The starting design is a 94-residue minibinder that lays its second helix and third strand against tRNA(Phe) 7-((3-amino-3-carboxypropyl)-4-demethylwyosine(37)-N(4))-methyltransferase from Archaeoglobus fulgidus. All structures and binding changes described here are computed, not measured.

Target sequence: MMWEQFKKEKLRGYLEAKNQRKVDFDIVELLDLINSFDDFVTLSSCSGRIAVVDLEKPGDKASSLFLGKWHEGVEVSEVAEAALRSRKVAWLIQYPPIIHVACRNIGAAKLLMNAANTAGFRRSGVISLSNYVVEIASLERIELPVAEKGLMLVDDAYLSYVVRWANEKLLKGKEKLGRLQEALESLQRENAYCSD

Starting binder sequence: GEALEEFREELRREIRRERRERKDEISFDVEDPKLLRLAEEFVELLVEVNSDYIDEEEYKIRGVGVEEEDGKLVIYIRFKNGEYYAKIDKNEDY

Predicted structure:
Amino acid sequence: MMWEQFKKEKLRGYLEAKNQRKVDFDIVELLDLINSFDDFVTLSSCSGRIAVVDLEKPGDKASSLFLGKWHEGVEVSEVAEAALRSRKVAWLIQYPPIIHVACRNIGAAKLLMNAANTAGFRRSGVISLSNYVVEIASLERIELPVAEKGLMLVDDAYLSYVVRWANEKLLKGKEKLGRLQEALESLQRENAYCSD
Amino acid sequence: GEALEEFREELRREIRRERRERKDEISFDVEDPKLLRLAEEFVELLVEVNSDYIDEEEYKIRGVGVEEEDGKLVIYIRFKNGEYYAKIDKNEDY
């Protein structure tokens, strides 16, 4: 498939998802910017979140249930209330931001990976055989059990500590996304002066 | 130039060595065309990323892995200041 046709298809999917509010609101500006480059198209994204998930063991997605989900910092009381609704084990999970971007060629992938590295995404990179898909992500996350069957496993001091840590990691991920946007804006200004 | 060609060849050697050492630990043939193509594309990507002047310590390979994770073939190379990886789903045409 020609790049232009591929990008047109994936961009249509992104725009549809955006119109249906399936894209995290706080990352839309960055995704629009990425997609404004001829050589990029976004395939998937998550701006990062904190969640309380009810599941027996890490990785048991088939039986998991979100008891609470937040795309911004969360209060300890909100986490506790969600955890008390657990019927299995309530896990406090902080998810890093992740963006998958298809690139027209290896030079475009280089440009994007360098921008991501400058922004603080130093361990991200995915290559497809067809479209040089770059994964921009921090792979570190928090994943901790906090309650079992509606009974807290941890005291208030511990919960407060880990919630603050989760909020700090969430905000650091958002800061990296902001720096990525700044790097790409700088490149866009250079391209505007050099186009045609 | 000459330093980048030496870097390219070193990357190729280290990935080939790791593939051979993991032959019995992964569920696919070390000569699988998808793995070989992934390895070559990954080498070219790393050469492109580091095509400017590069300190010898920045290019010193600190770790290499060829692995299978969640149905994906994964190659990673760790350097002083970071780790790069490439992966492809075994069952998808990328």

On the binder's helix, Glu41 touches target Leu129, Leu45 rests on target Ile106 and Met113, and Glu48 and Ser51 hydrogen-bond to target Lys110. On its strand, Tyr84 meets target Met113, while Tyr85 lies along target Arg123 to Gly125 and joins Lys87 in polar contacts with target Glu135. Each trial mutates the best design so far, called the parent.

## Trial 1

Val49Ile + Tyr85Phe + Lys87Arg is computed to be unfavorable. The mutations remove the hydroxyl bonded to target Glu135 and alter that residue's salt-bridge partner, but no reliable pose emerges to show which matters.

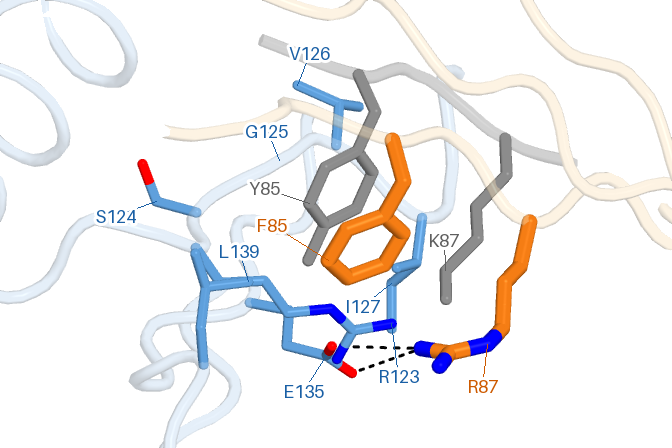
Tyr85Phe and Lys87Arg near target Arg123 and Glu135, with old side chains gray, new ones orange and target residues blue. Dashes in these pictures mark polar contacts in a single prediction; some don't hold up in repeat predictions, and the text doesn't count them.

## Trial 2

With Glu48Gln + Tyr94Gly, predicted binding is slightly reduced. Glu48 lies against target Ile106, and Tyr94 against target Leu129. Glycine presumably gives up the latter contact, although the mutant's placement is uncertain.

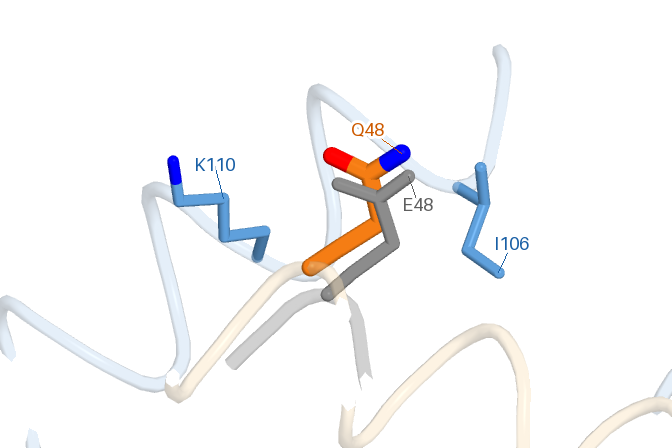
Glu48Gln beside target Ile106 and Lys110.

## Trial 3

The predicted effect of Val49Thr + Ile88Tyr + Asp93Leu is negative. Val49 only grazes target Lys110 and Asn114, Asp93 brushes target Ser130, and Ile88 makes no lasting contact. Without a dependable new pose, these contacts do not explain the loss.

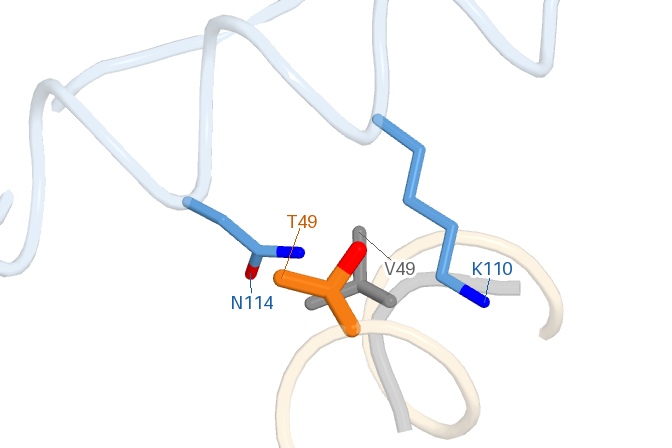
Val49Thr near target Lys110 and Asn114.

## Trial 4

Glu41Arg + Tyr85Phe leaves predicted binding essentially unchanged, and the parent stays. Phe85 loses the hydroxyl bond but gains backbone hydrogen bonds to target Ser124 and Val126, as paired strands do. Losses on the helix may offset this: position 41 leaves target Leu129, and both hydrogen bonds to target Lys110 disappear.

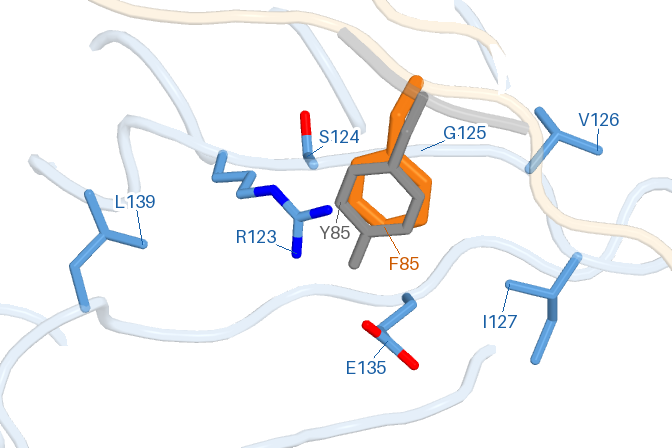
Tyr85Phe along target Arg123 to Ile127.

## Trial 5

Predicted binding is reduced by Arg37Gly + Tyr85Arg + Tyr94Val. The mutant cannot be placed confidently. Arginine would replace an aromatic ring with a positive charge beside target Arg123, and glycine may weaken the binder's helix.

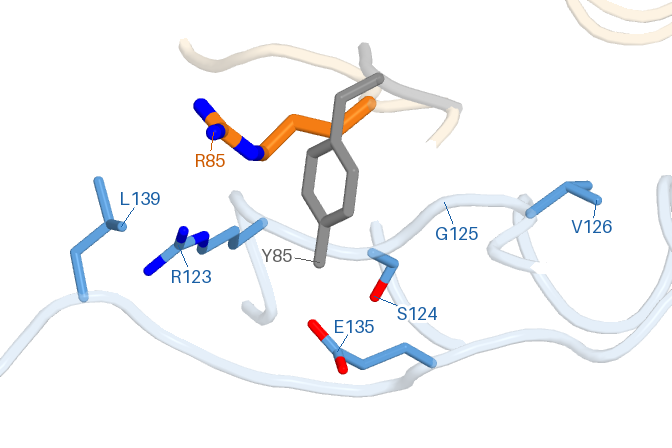
Tyr85Arg near target Arg123 and Glu135.

## Trial 6

Tyr85Thr + Ile88Leu + Tyr94Met is computed to be strongly unfavorable. No clear pose results. Threonine is probably too short to cover target Arg123 to Gly125 as tyrosine does, though the ring against target Leu129 is also removed.

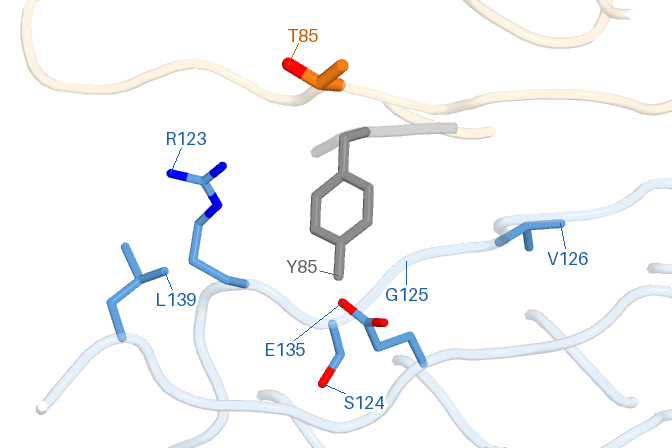
Tyr85Thr near target Arg123, Gly125 and Glu135.

## Trial 7

Asn50Met + Tyr85Phe improves predicted binding and becomes the parent. Phe85 again gives up the hydroxyl bond to target Glu135 and pairs with the backbone of target Ser124 and Val126. Unlike in trial 4, Ser51 keeps its bond to target Lys110. Position 50 has no persistent contact before or after, so strand pairing is the likelier cause, although Met50 could act indirectly.

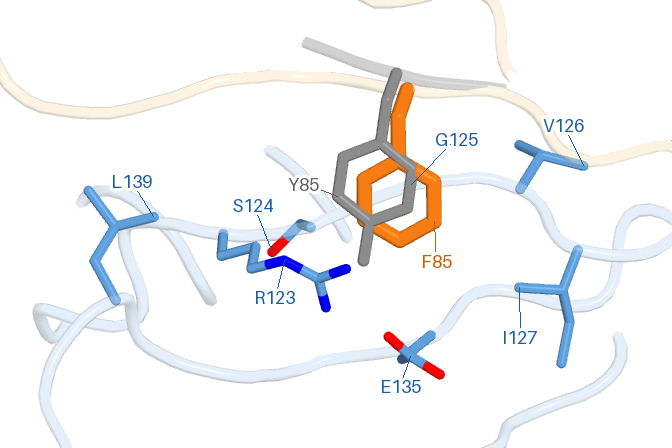
Tyr85Phe beside target Ser124, Val126 and Ile127.

## Trial 8

For Asn81Glu + Glu83Leu + Phe85Gln, the predicted effect is strongly negative. In the parent, Asn81 touches target Arg122, Glu83 forms a salt bridge with target Arg123, and Phe85 covers the target strand. Removing both bridge and ring may be why no settled pose is found.

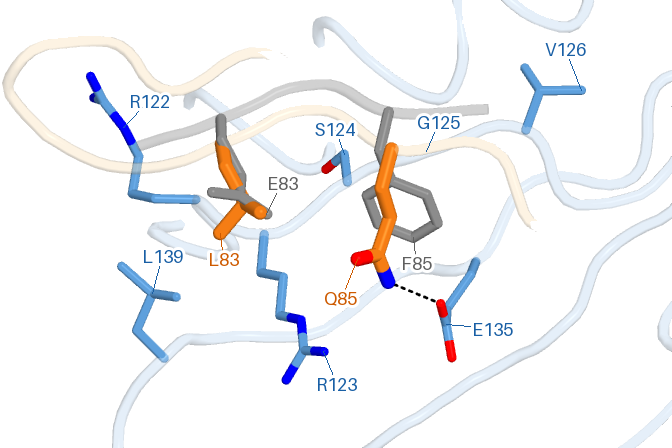
Phe85Gln and Glu83Leu along target Arg122 to Val126.

## Trial 9

Ile54Glu + Ile77Val + Gly82Tyr is computed to be strongly favorable, and all three are carried forward. Where glycine scarcely reaches target Arg122, Tyr82 lies against both it and target Asn117, and the salt bridge from Lys87 to target Glu135 reappears. Positions 54 and 77 stay off the interface, making the added ring a plausible, though not isolated, source of the gain.

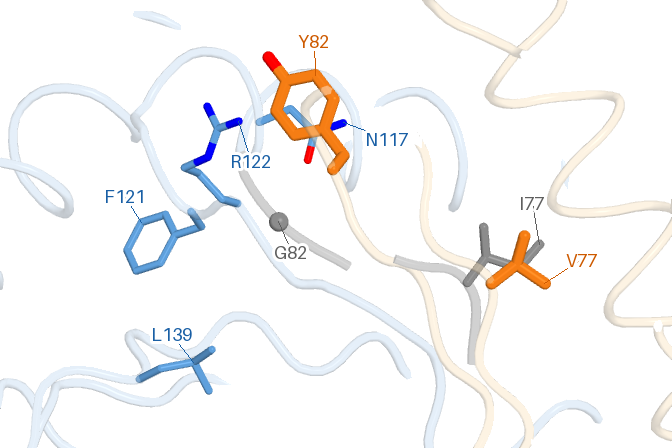
Gly82Tyr and Ile77Val with target Asn117, Phe121 and Arg122.

## Trial 10

Ser51Trp + Tyr84Thr greatly reduces predicted binding. Ser51 hydrogen-bonds to target Lys110, while Tyr84 covers target Met113 and bonds to target Asn117. The new pose is unresolved, but bulky tryptophan and short threonine seem poor substitutes in these roles.

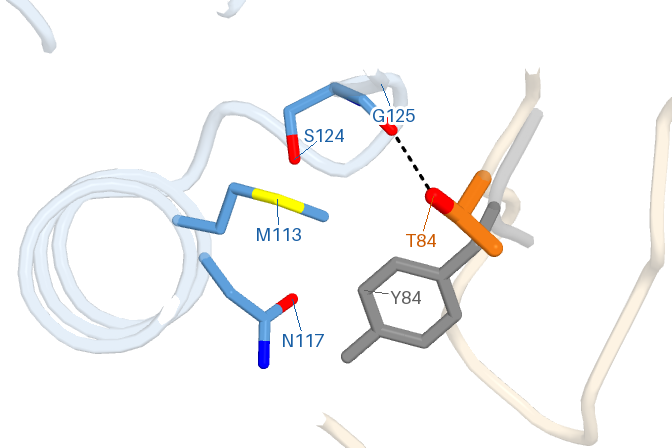
Tyr84Thr near target Met113 and Asn117.

## Trial 11

Arg13Asp + Lys34Arg + Tyr53Ile is computed to be roughly neutral and is not kept. None of these positions holds a steady contact with the target, before or after.

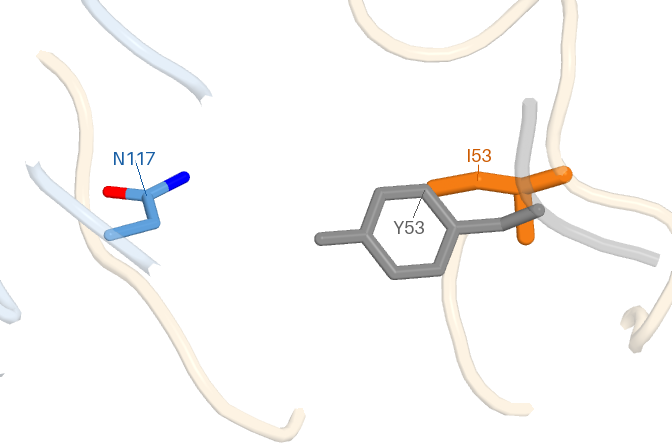
Tyr53Ile near target Asn117.

## Trial 12

Predicted binding is sharply reduced with Phe85Tyr + Lys87Leu + Asp93Gln. Leucine cannot preserve the Lys87 salt bridge to target Glu135, and the restored hydroxyl may disturb strand pairing, but there is no trustworthy pose to confirm either explanation.

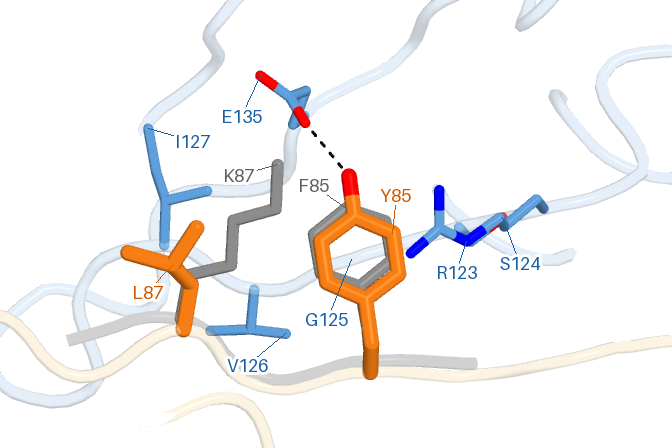
Phe85Tyr and Lys87Leu near target Val126 and Glu135.

## Trial 13

Leu45Phe + Val49Ile + Ala86Val has a strongly negative predicted effect. Phe45 and Val86 newly reach target Leu129, but the binder shifts, position 49 loses target Met113, and Ser51 loses its bond to target Lys110. The larger side chains may overfill an already snug interface.

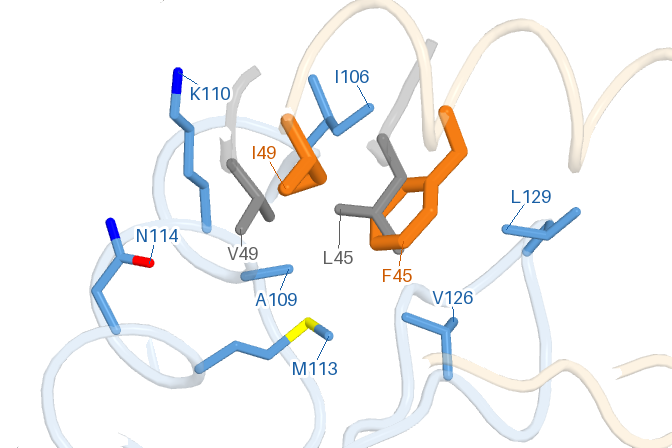
Leu45Phe and Val49Ile near target Ile106, Lys110 and Met113.

## Trial 14

With Glu41Met + Glu83Gln, predicted binding is about unchanged, so the parent remains. Met41 adds contact with target Tyr132. Gln83 loses the salt bridge to target Arg123 but keeps its backbone bonds to target Arg122 and Ser124, suggesting that the charge is dispensable or its loss compensated.

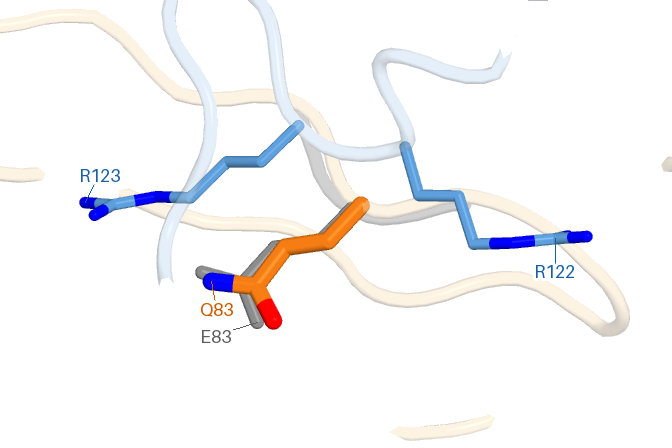
Glu83Gln beside target Arg122 and Arg123.

## Trial 15

Arg13Glu + Tyr84Arg + Phe85Tyr is computed to be unfavorable. The binder adopts a different pose, with Arg84 near the like charge of target Lys61 and Tyr85 against target Ile93, Arg141 and Glu143. Losing the ring on target Met113 may help dislodge it.

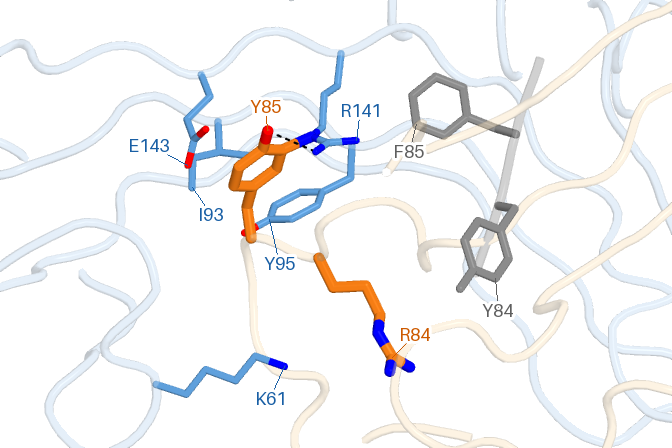
Phe85Tyr and Tyr84Arg near target Lys61, Ile93 and Arg141, with the old binder overlaid on the new pose.

## Trial 16

The predicted effect of Glu41Arg + Val74Ile + Ala86Val is strongly negative. Arg41 adds hydrogen bonds to target Tyr132 and the Leu129 backbone, while position 74 stays out of contact. Val86 presses on target Val126 and Leu129 where alanine hardly touches, and Leu45 loses target Ile106. Crowding by valine would fit both this result and trial 13, though neither isolates it.

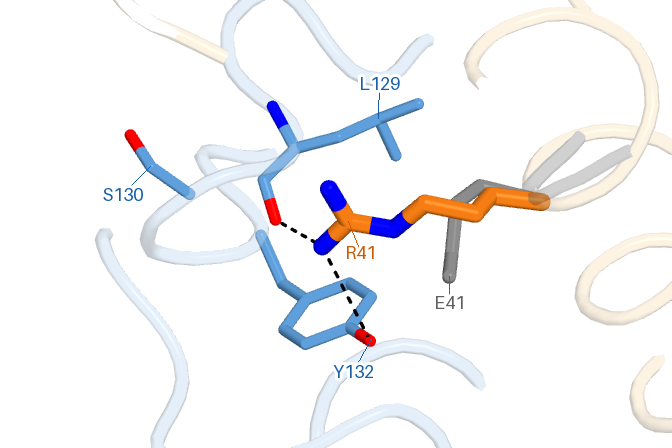
Glu41Arg near target Leu129, Ser130 and Tyr132.

## Trial 17

Glu41Leu + Ser51Tyr + Phe85Met reduces predicted binding greatly. Leu41 gains target Tyr132, but Tyr51 loses the bond to target Lys110. Met85 keeps the backbone pairing yet no longer covers target Arg123, which suggests that pairing alone is insufficient.

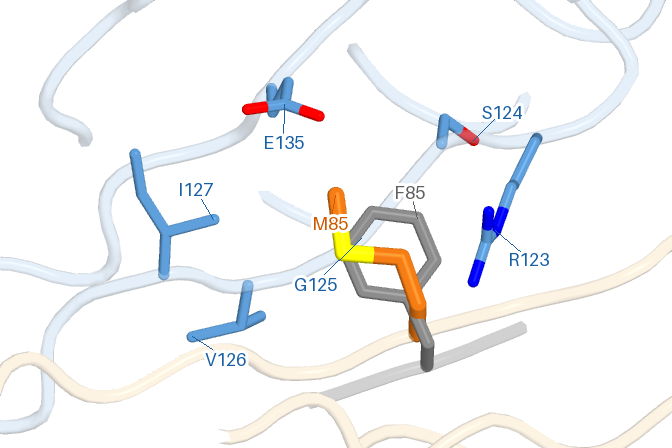
Phe85Met along target Arg123 to Ile127.

## Trial 18

Predicted binding is greatly improved by Arg19Leu + Glu41Arg + Tyr59Lys, which becomes the parent. Whereas glutamate simply touches target Leu129, the longer Arg41 donates a hydrogen bond to its backbone and rests on target Tyr132. Phe42 and Ala86 close onto target Leu129 and Tyr76 bonds to target Arg123, although the Lys87 salt bridge is lost. Positions 19 and 59 make no stable contact but may contribute, since Glu41Arg brings no net gain in trials 4 and 16.

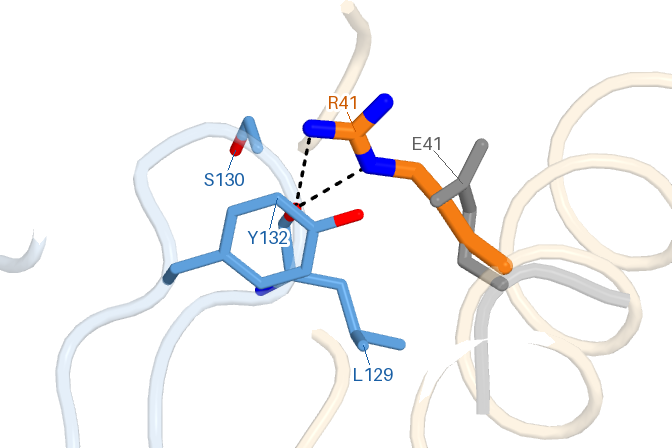
Glu41Arg beside target Leu129 and Tyr132.

## Trial 19

Arg13Glu + Glu14Arg + Tyr53Glu leaves predicted binding about the same and is not retained. Positions 13 and 14 lie off the interface, and position 53 gives up only a glancing contact with target Asn117.

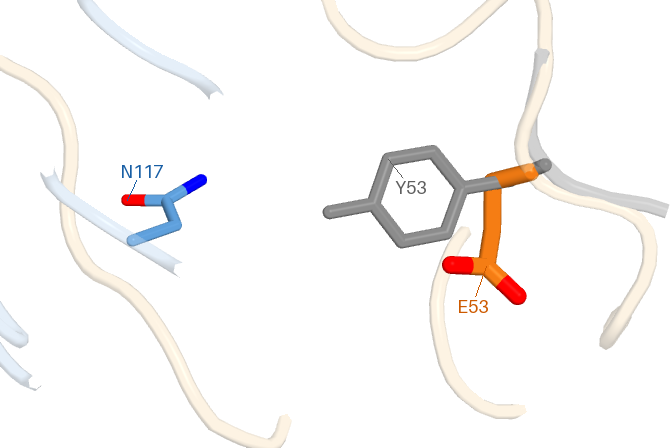
Tyr53Glu near target Asn117.

## The final design and the target's preferences

The best design comes from trial 18 and is predicted to bind far better than the start, with a confidently modelled interface. It carries Arg19Leu + Glu41Arg + Asn50Met + Ile54Glu + Tyr59Lys + Ile77Val + Gly82Tyr + Tyr85Phe.

Final binder sequence: GEALEEFREELRREIRRELRERKDEISFDVEDPKLLRLAERFVELLVEVMSDYEDEEEKKIRGVGVEEEDGKLVIYVRFKNYEYFAKIDKNEDY

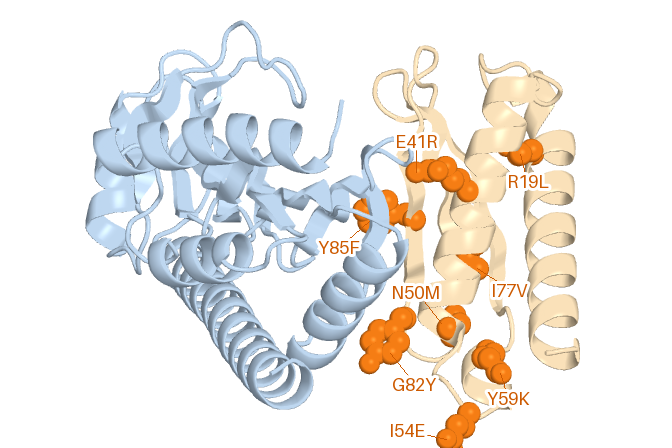
The final complex, with the target pale blue, the binder pale orange and side chains that differ from the start as orange spheres.

The predictions favor a binder strand that pairs through positions 83, 85 and 87 with the backbone of target Arg122, Ser124 and Val126. Aromatic side chains suit this region: Tyr82 against target Asn117 and Arg122, Tyr84 on target Met113, and Phe85 over the target strand. On the binder's helix, they favor leucine at 45 against the hydrophobic target Ile106 and Met113, a small polar serine at 51 for target Lys110 and, in a suitable background, arginine at 41 reaching target Leu129 and Tyr132.

Because the mutations come in groups, the cautions are inferences. The predictions argue against nonaromatic residues at binder positions 84 and 85, bulky rings at 51, and added bulk at 45, 49 or 86, where new contacts can come at the expense of existing ones.